The target was a bacterial HTH cro/C1-type domain-containing protein.

Target sequence (possibly a single domain): MKDLNVAIDINKGMLGVINDMNELNFVDGIKTLNKLYGVTLKALARHTGINYSTLRCMCNTEDKCISNANCREAIQNLKVIYISK

Starting nanobody, numbered sequentially rather than by an antibody scheme: QVKLEESGGGSVQAGGSLRLSCAASGHTYRIYSMGWFRQVPGKEREGVARIKTDDGDTWYADSVRDRFTISQDNAKNTVYLQMNSLKLEDTAIYYCTLVLAIGDDDADFIFVWGQGTQVTVSS

Computed backbone of the complex, before any changes:
């Protein structure tokens, strides 16, 4: 049995969502990653640094519930993980 | 390895209906979600619908909302896409997609594409 590596088949559209994220469209970006591309809420929590319960709330209620500074930090964390330079 | 078995594609006149099916097998990790993307030749793949396995939460692209319905049979690891009121613009290759949650904490995932099935809508 081959070792299972994290085989992120990064969809070009998924990378576009992350590149376009900002404080204004943050909730829409998170919902798109979770609901359209199926990135798990636990993966998003780990990769953004945002609590699982807060992300679940964002996906279900449209309420951002975090500061713009925390949004920027979360976006940068996603870029490091999914858009390595 | 992991296999997605798609069926139900074909040709239909505008205003007609088709039902796509996709069964997942050969996986050792938990299924997080299943869904459908589509591709018109020369364009990028676009999301159509997705369903989250554990609670049945659904997502639809605006262009198909109210015309397409995604559903699942978790006992069979199968997802269905009921496509009603089909339009010429719905003509595309439809890909079943699968997300597997990896590890004890589910903090990683694998995204798997099916081989695709052609849907052709004619006037």
């Amino acid at each position: 049995m081959k070792d299972l590596n994290v085989a992120i088949d990064i969809n070009k559209g998924m990378l576009g969502v992350i590149n376009d994220m900002n404080e204004l469209n943050f909730v829409d970006g998170i919902k798109t990653l979770n609901k359209l591309y199926g990135v798990t809420l636990k993966a998003l929590a780990r990769h953004t640094g945002i609590n699982y319960s807060t992300l679940r709330c964002m996906c279900n209620t449209e309420d951002k519930c975090i500061s713009n500074a925390n949004c920027r930090e979360a976006i940068q964390n996603l870029k490091v993980i999914y858009i390595s330079k | 390895q992991v296999k997605l078995e798609e069926s139900g594609g074909g040709s239909v006149q505008a205003g007609g209906s088709l039902r796509l099916s996709c069964a997942a097998s050969g996986h050792t990790y938990r299924i997080y979600s299943m869904g459908w993307f589509r591709q018109v030749p020369g364009k990028e793949r676009e999301g159509v619908a997705r369903i989250k396995t554990d609670d049945g939460d659904t997502w639809y692209a605006d262009s198909v909302r109210d015309r397409f319905t995604i559903s699942q049979d978790n006992a069979k690891n199968t997802v269905y896409l009921q496509m009603n009121s089909l339009k010429l613009e719905d003509t595309a290759i439809y890909y079943c997609t699968l997300v597997l949650a990896i590890g004890d904490d589910d903090a990683d995932f694998i995204f798997v594409w099916g081989q695709g099935t052609q849907v052709t809508v004619s006037s």

All structures and outcomes described here were predicted by computation and evaluated at the interface, not measured.

## Candidate 1

R50L+F109L was predicted to diminish binding sharply, and no reliable complex emerged. In the starting binder, R50 in CDR2 had rested against target K35 and hydrogen-bonded to the L36 backbone, while F109 in CDR3 lay against target V39 and A43. Leucine can supply neither that hydrogen bond nor an aromatic face, but the two losses could not be separated.

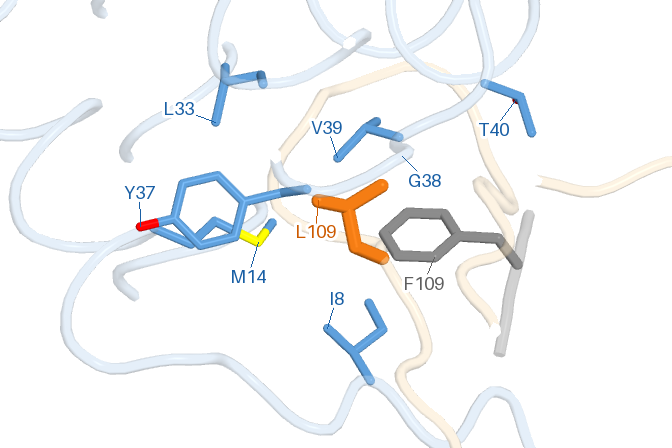
F109L overlaid on the parent pose near target M14, Y37 and V39, with the old side chain gray, the new one orange and target residues blue. Here and below, any dashes link polar atoms that lie close in one sampled model; a bond that most other predictions lack is treated as absent in the text.

## Candidate 2

With Y32D in CDR1, the modelled interface improved. The tyrosine had hydrogen-bonded to target N34 and contacted G38 and T40; aspartate kept only T40. Binder R50 gained contact with target G38, while binder D106 lost its backbone hydrogen bond to T40. Removing the bulky ring may have let the target loop settle closer to R50. This candidate became the parent sequence.

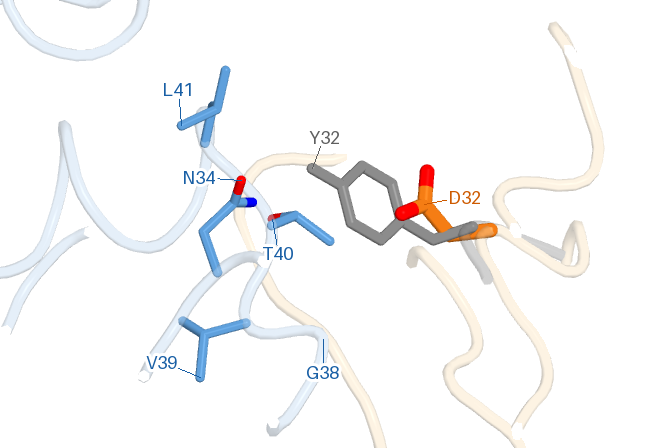
Y32D beside target N34, G38 and T40.

## Candidate 3

K52M in CDR2 was predicted to diminish binding and was not kept. Neither lysine nor methionine touched the target consistently. Elsewhere, binder F109 gained target T40 and framework W113 lost target N11, changes that did not clearly account for the decline.

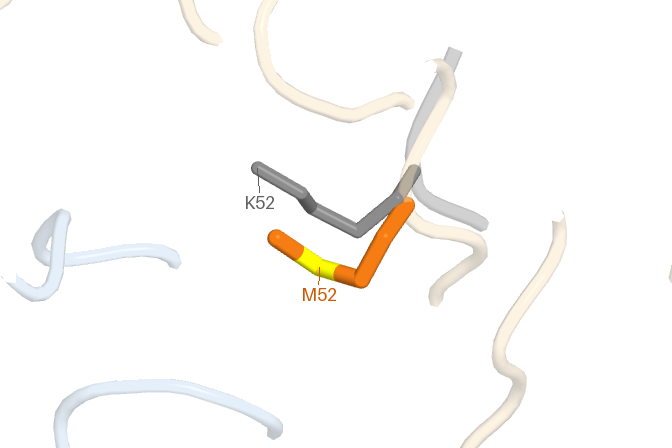
K52M, with no target residue near enough to be drawn.

## Candidate 4

I102Y in CDR3 left the modelled interface about as good as before, so the parent sequence stood. Neither side chain made a lasting target contact. The pose shifted, with binder A107 gaining target R46 and binder F109 losing target I8, an apparently even exchange.

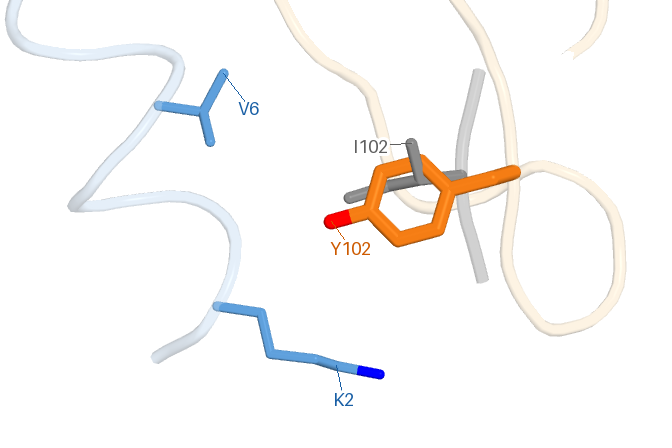
I102Y with target K2 and V6.

## Candidate 5

Under D106W+D108G, the modelled interface deteriorated severely, leaving no dependable pose. In CDR3, D106 had only grazed target T40 and K42, whereas D108 had formed a salt bridge with target R46. The lost charges, the bulky tryptophan or the flexible glycine could each have contributed.

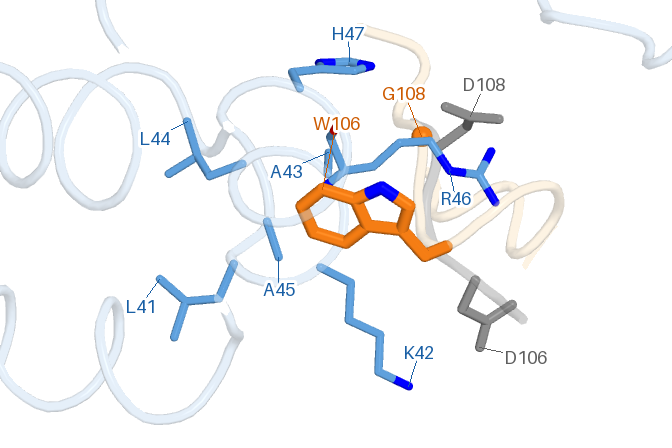
D106W+D108G overlaid on the parent pose near target K42, A43 and R46.

## Candidate 6

A107L in CDR3 was predicted to diminish binding and was dropped. Alanine had lightly touched target K42, A43 and R46. Leucine pressed against R46, but the salt bridge from binder D108 to that arginine disappeared, as did contacts from binder R50 to target Y37 and binder F109 to target I8. The larger side chain probably disturbed more than it added.

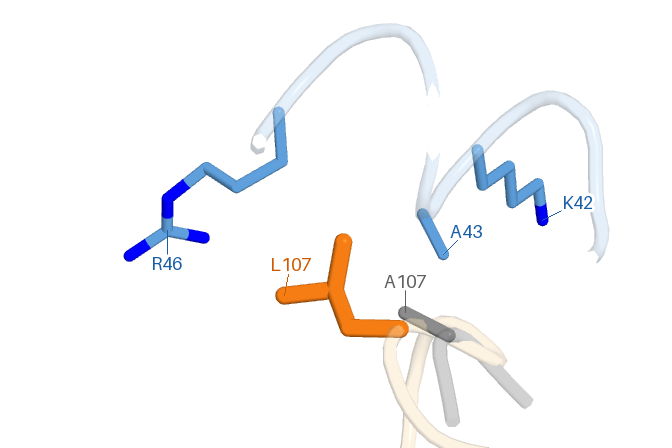
A107L next to target K42, A43 and R46.

## Candidate 7

The modelled interface deteriorated with S33T+R50S. Threonine in CDR1 brushed target K35 and L36 as well as G38. Serine at 50 hydrogen-bonded to the target backbone at K35 instead of L36 and touched L36, but lacked arginine's contacts with Y37 and G38.

In the shifted pose, binder K52 bonded to the target N34 backbone, and binder F109 traded target I8 for I10 and M14. Binder V99 lost target G38, and the D108 salt bridge to target R46 broke. The new contacts apparently did not compensate, and neither edit was retained.

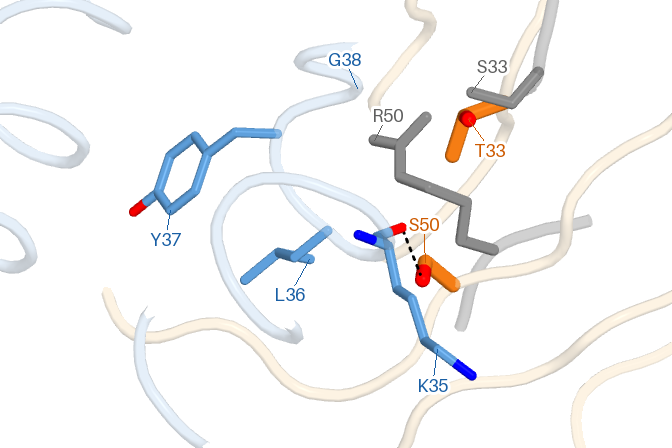
S33T+R50S along target K35, L36, Y37 and G38.

## Candidate 8

R50V+W59Q was predicted to diminish binding greatly, and the binder could not be placed with confidence. These CDR2 residues had together covered target K35 through G38, with W59 lying on K35 and L36. Valine offered no side-chain hydrogen bond and glutamine much less nonpolar surface, so either could have undermined this patch.

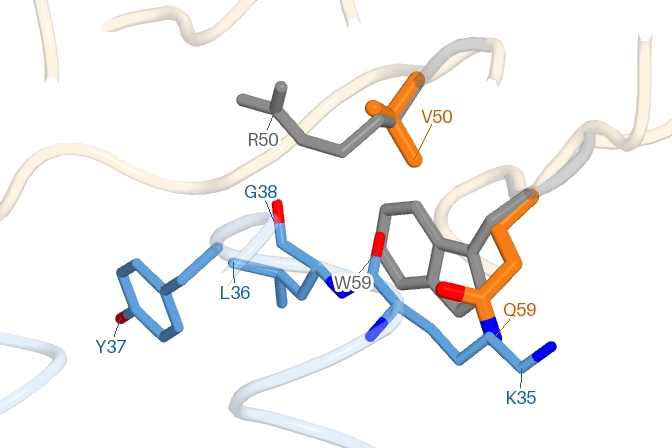
R50V+W59Q overlaid on the parent pose beside target K35 through G38.

## Candidate 9

F109Y made no appreciable difference to predicted binding and was not adopted. Tyrosine preserved the ring's contacts with target V39 and A43 and added a hydrogen bond to target Y82. However, it lost target I8, and binder D108 lost its salt bridge to target R46, plausibly cancelling the gain.

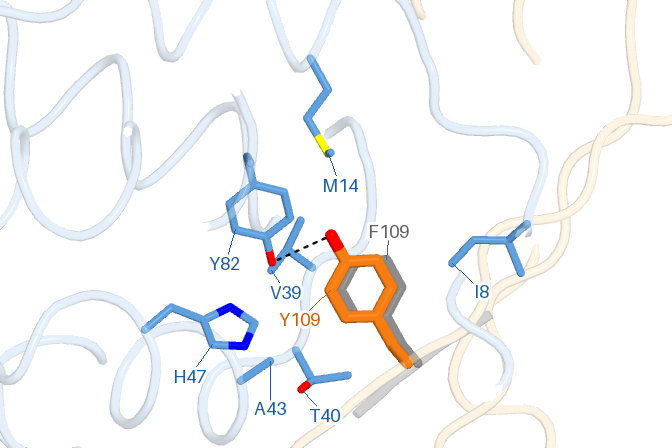
F109Y among target I8, V39, A43 and Y82.

## Candidate 10

D106E was predicted to boost binding. Like aspartate, glutamate only skimmed target T40 and K42; binder A107 gained contact with target R46, and binder W113 lost target N11. A longer acidic side chain might suit the nearby positive charges, but no new salt bridge appeared and the contacts left the gain largely unexplained. The parent sequence now carried Y32D+D106E.

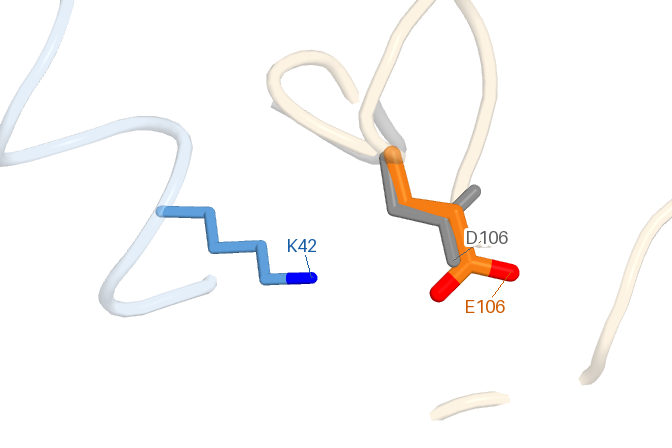
D106E near target K42, with the previous binder overlaid on the new pose.

## Candidate 11

With I110K in CDR3, predicted binding was essentially unchanged. Neither residue engaged the target steadily, although the pose moved and binder F111 lost contact with target Y37. The parent sequence was retained.

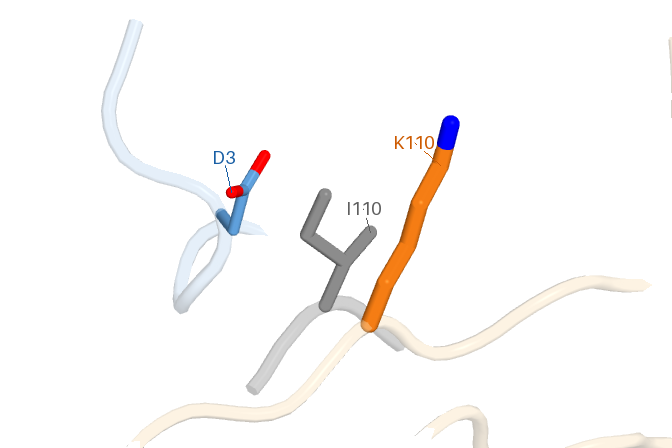
I110K with target D3.

## Candidate 12

S33D caused the modelled interface to deteriorate drastically, with no trustworthy pose remaining. The binder's serine had sat at the edge of contact with target G38. Since threonine had still permitted a complex in candidate 7, the likely difficulty was a negative charge close to the target backbone and next to binder D32.

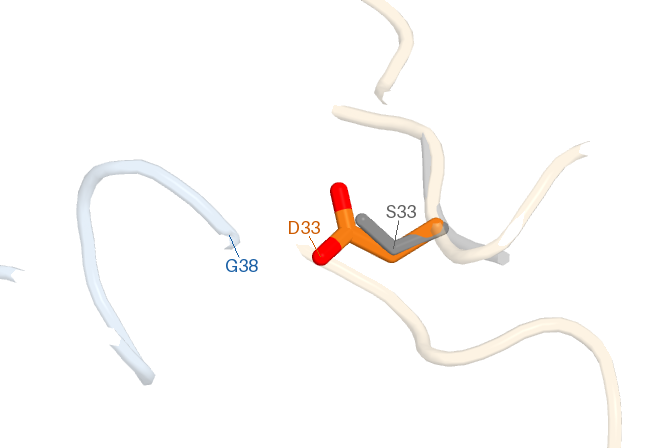
S33D overlaid on the parent pose beside target G38.

## Candidate 13

F109Y+F111E was predicted to diminish binding steeply, and no well-defined complex formed. Binder F109 had contacted target M14, V39 and A43, and F111 had lain against target Y37. F109Y alone had been tolerated in an earlier parent sequence, so replacing the F111 ring with a charge was the likelier cause, although it was never tried alone.

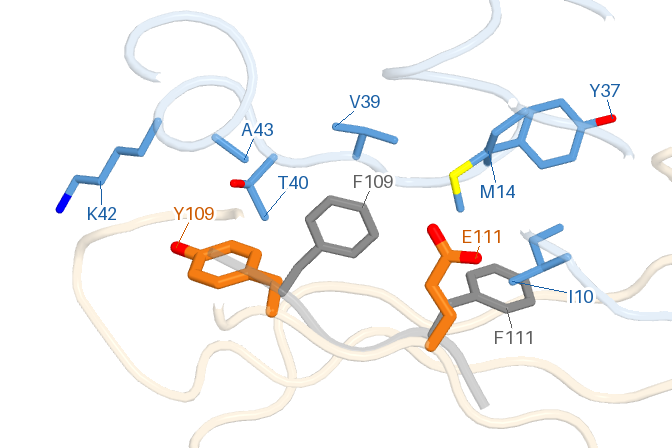
F109Y+F111E overlaid on the parent pose near target M14, Y37, V39 and A43.

## Candidate 14

For D57S+E106L, the modelled interface deteriorated and the pose shifted. Serine in CDR2 gave up the salt bridge to target K35, while leucine, like glutamate, made only glancing contact with target T40 and K42. Both edits removed an acid near a target lysine, which may explain the decline, though their shares were unresolved. Neither was kept.

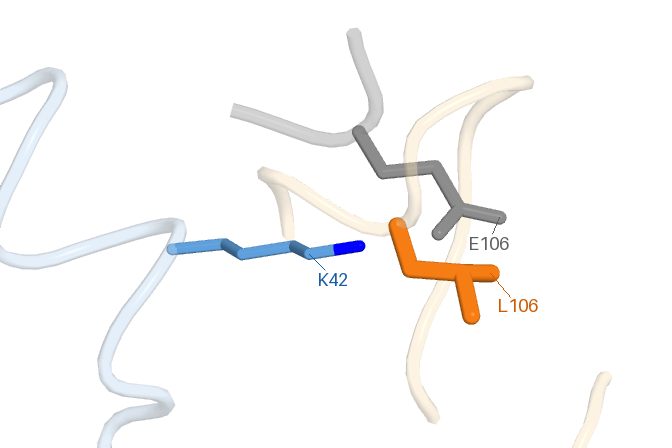
E106L beside target K42.

## Candidate 15

R50K was predicted to diminish binding profoundly, leaving the pose uncertain. Arginine had contacted target K35, Y37 and G38 and hydrogen-bonded to the L36 backbone. Lysine preserved the charge, suggesting that the site also depended on arginine's reach and flat guanidinium group, with its several hydrogen-bond donors.

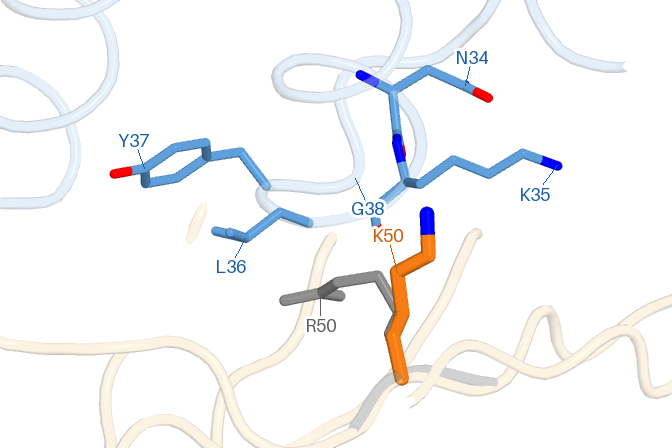
R50K overlaid on the parent pose along target N34 through G38.

## Candidate 16

With R50Y, the modelled interface deteriorated sharply and no credible pose was found. Tyrosine offered bulk and a hydroxyl, but its rigid ring presumably could not reproduce arginine's fit against target K35, Y37 and G38 or its bond to the L36 backbone. Arginine remained in the parent sequence.

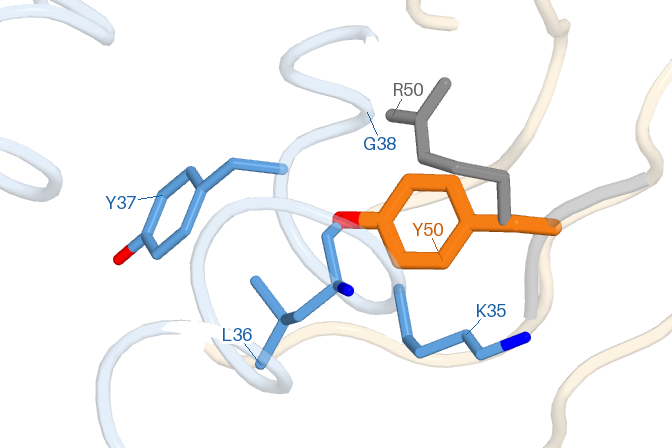
R50Y overlaid on the parent pose near target K35 through G38.

## Candidate 17

K52M+I110K was predicted to boost binding strongly and was carried forward. Both positions had lacked stable contacts, but in a shifted pose M52 lay against target G38 and T40, and K110 against target D9. Binder S33 now contacted G38 and hydrogen-bonded to its backbone, binder E106 met target K42, and binder F109 lost target A43.

Methionine plausibly suited close packing against the loop, and lysine the acidic surroundings of D9, although no salt bridge was seen there. Alone, K52M had been unfavorable and I110K neutral, so the edits appeared to cooperate. K52M had been tried before D106E was adopted, however, and that background may also have mattered.

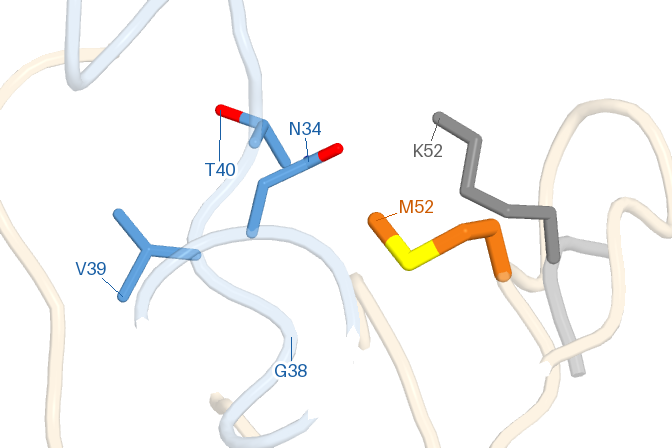
K52M beside target N34, G38, V39 and T40.

## Final design and target preferences

Candidate 17 was the best design overall. It carried Y32D+K52M+D106E+I110K, had a confidently modelled interface and was predicted to bind far better than the starting nanobody.

Final sequence: QVKLEESGGGSVQAGGSLRLSCAASGHTYRIDSMGWFRQVPGKEREGVARIMTDDGDTWYADSVRDRFTISQDNAKNTVYLQMNSLKLEDTAIYYCTLVLAIGDDEADFKFVWGQGTQVTVSS

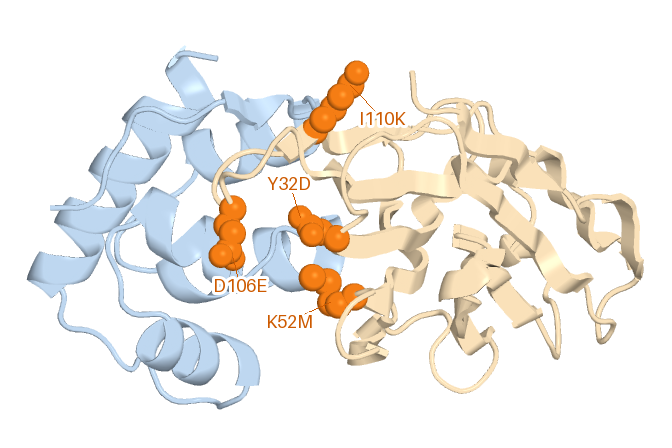
The whole final complex, with the target pale blue, the binder pale orange and side chains differing from the start shown as orange spheres.

The predictions favored close coverage of target K35 through T40. Binder R50 was central, hydrogen-bonding to the backbone of L36 and Y37, and every candidate that replaced it fared worse. Around it, aromatic binder residues F37 and W59 covered target L36 and its neighbors, while small, neutral S33 and nonpolar M52 and V99 met target G38. Aspartate was preferred to tyrosine at binder position 32, against target T40.

On the other side, binder F109 and F111 paired through backbone hydrogen bonds with the target strand at A7 and D9. F109 was surrounded by target I8, I10, M14, V39, H47 and Y82, and F111 lay against N11, M14 and Y37. Aromatic rings appeared to suit both positions, with K110 between them favored in combination with M52.

Acidic binder residues matched the target's basic ones: D57 and D105 formed salt bridges with K35 and R46, respectively, and E106 contacted K42. The predictions favored keeping these acids and a small residue at 107. They argued against replacing R50, even with lysine, against an acid at 33 and, less certainly, against an acid at 111.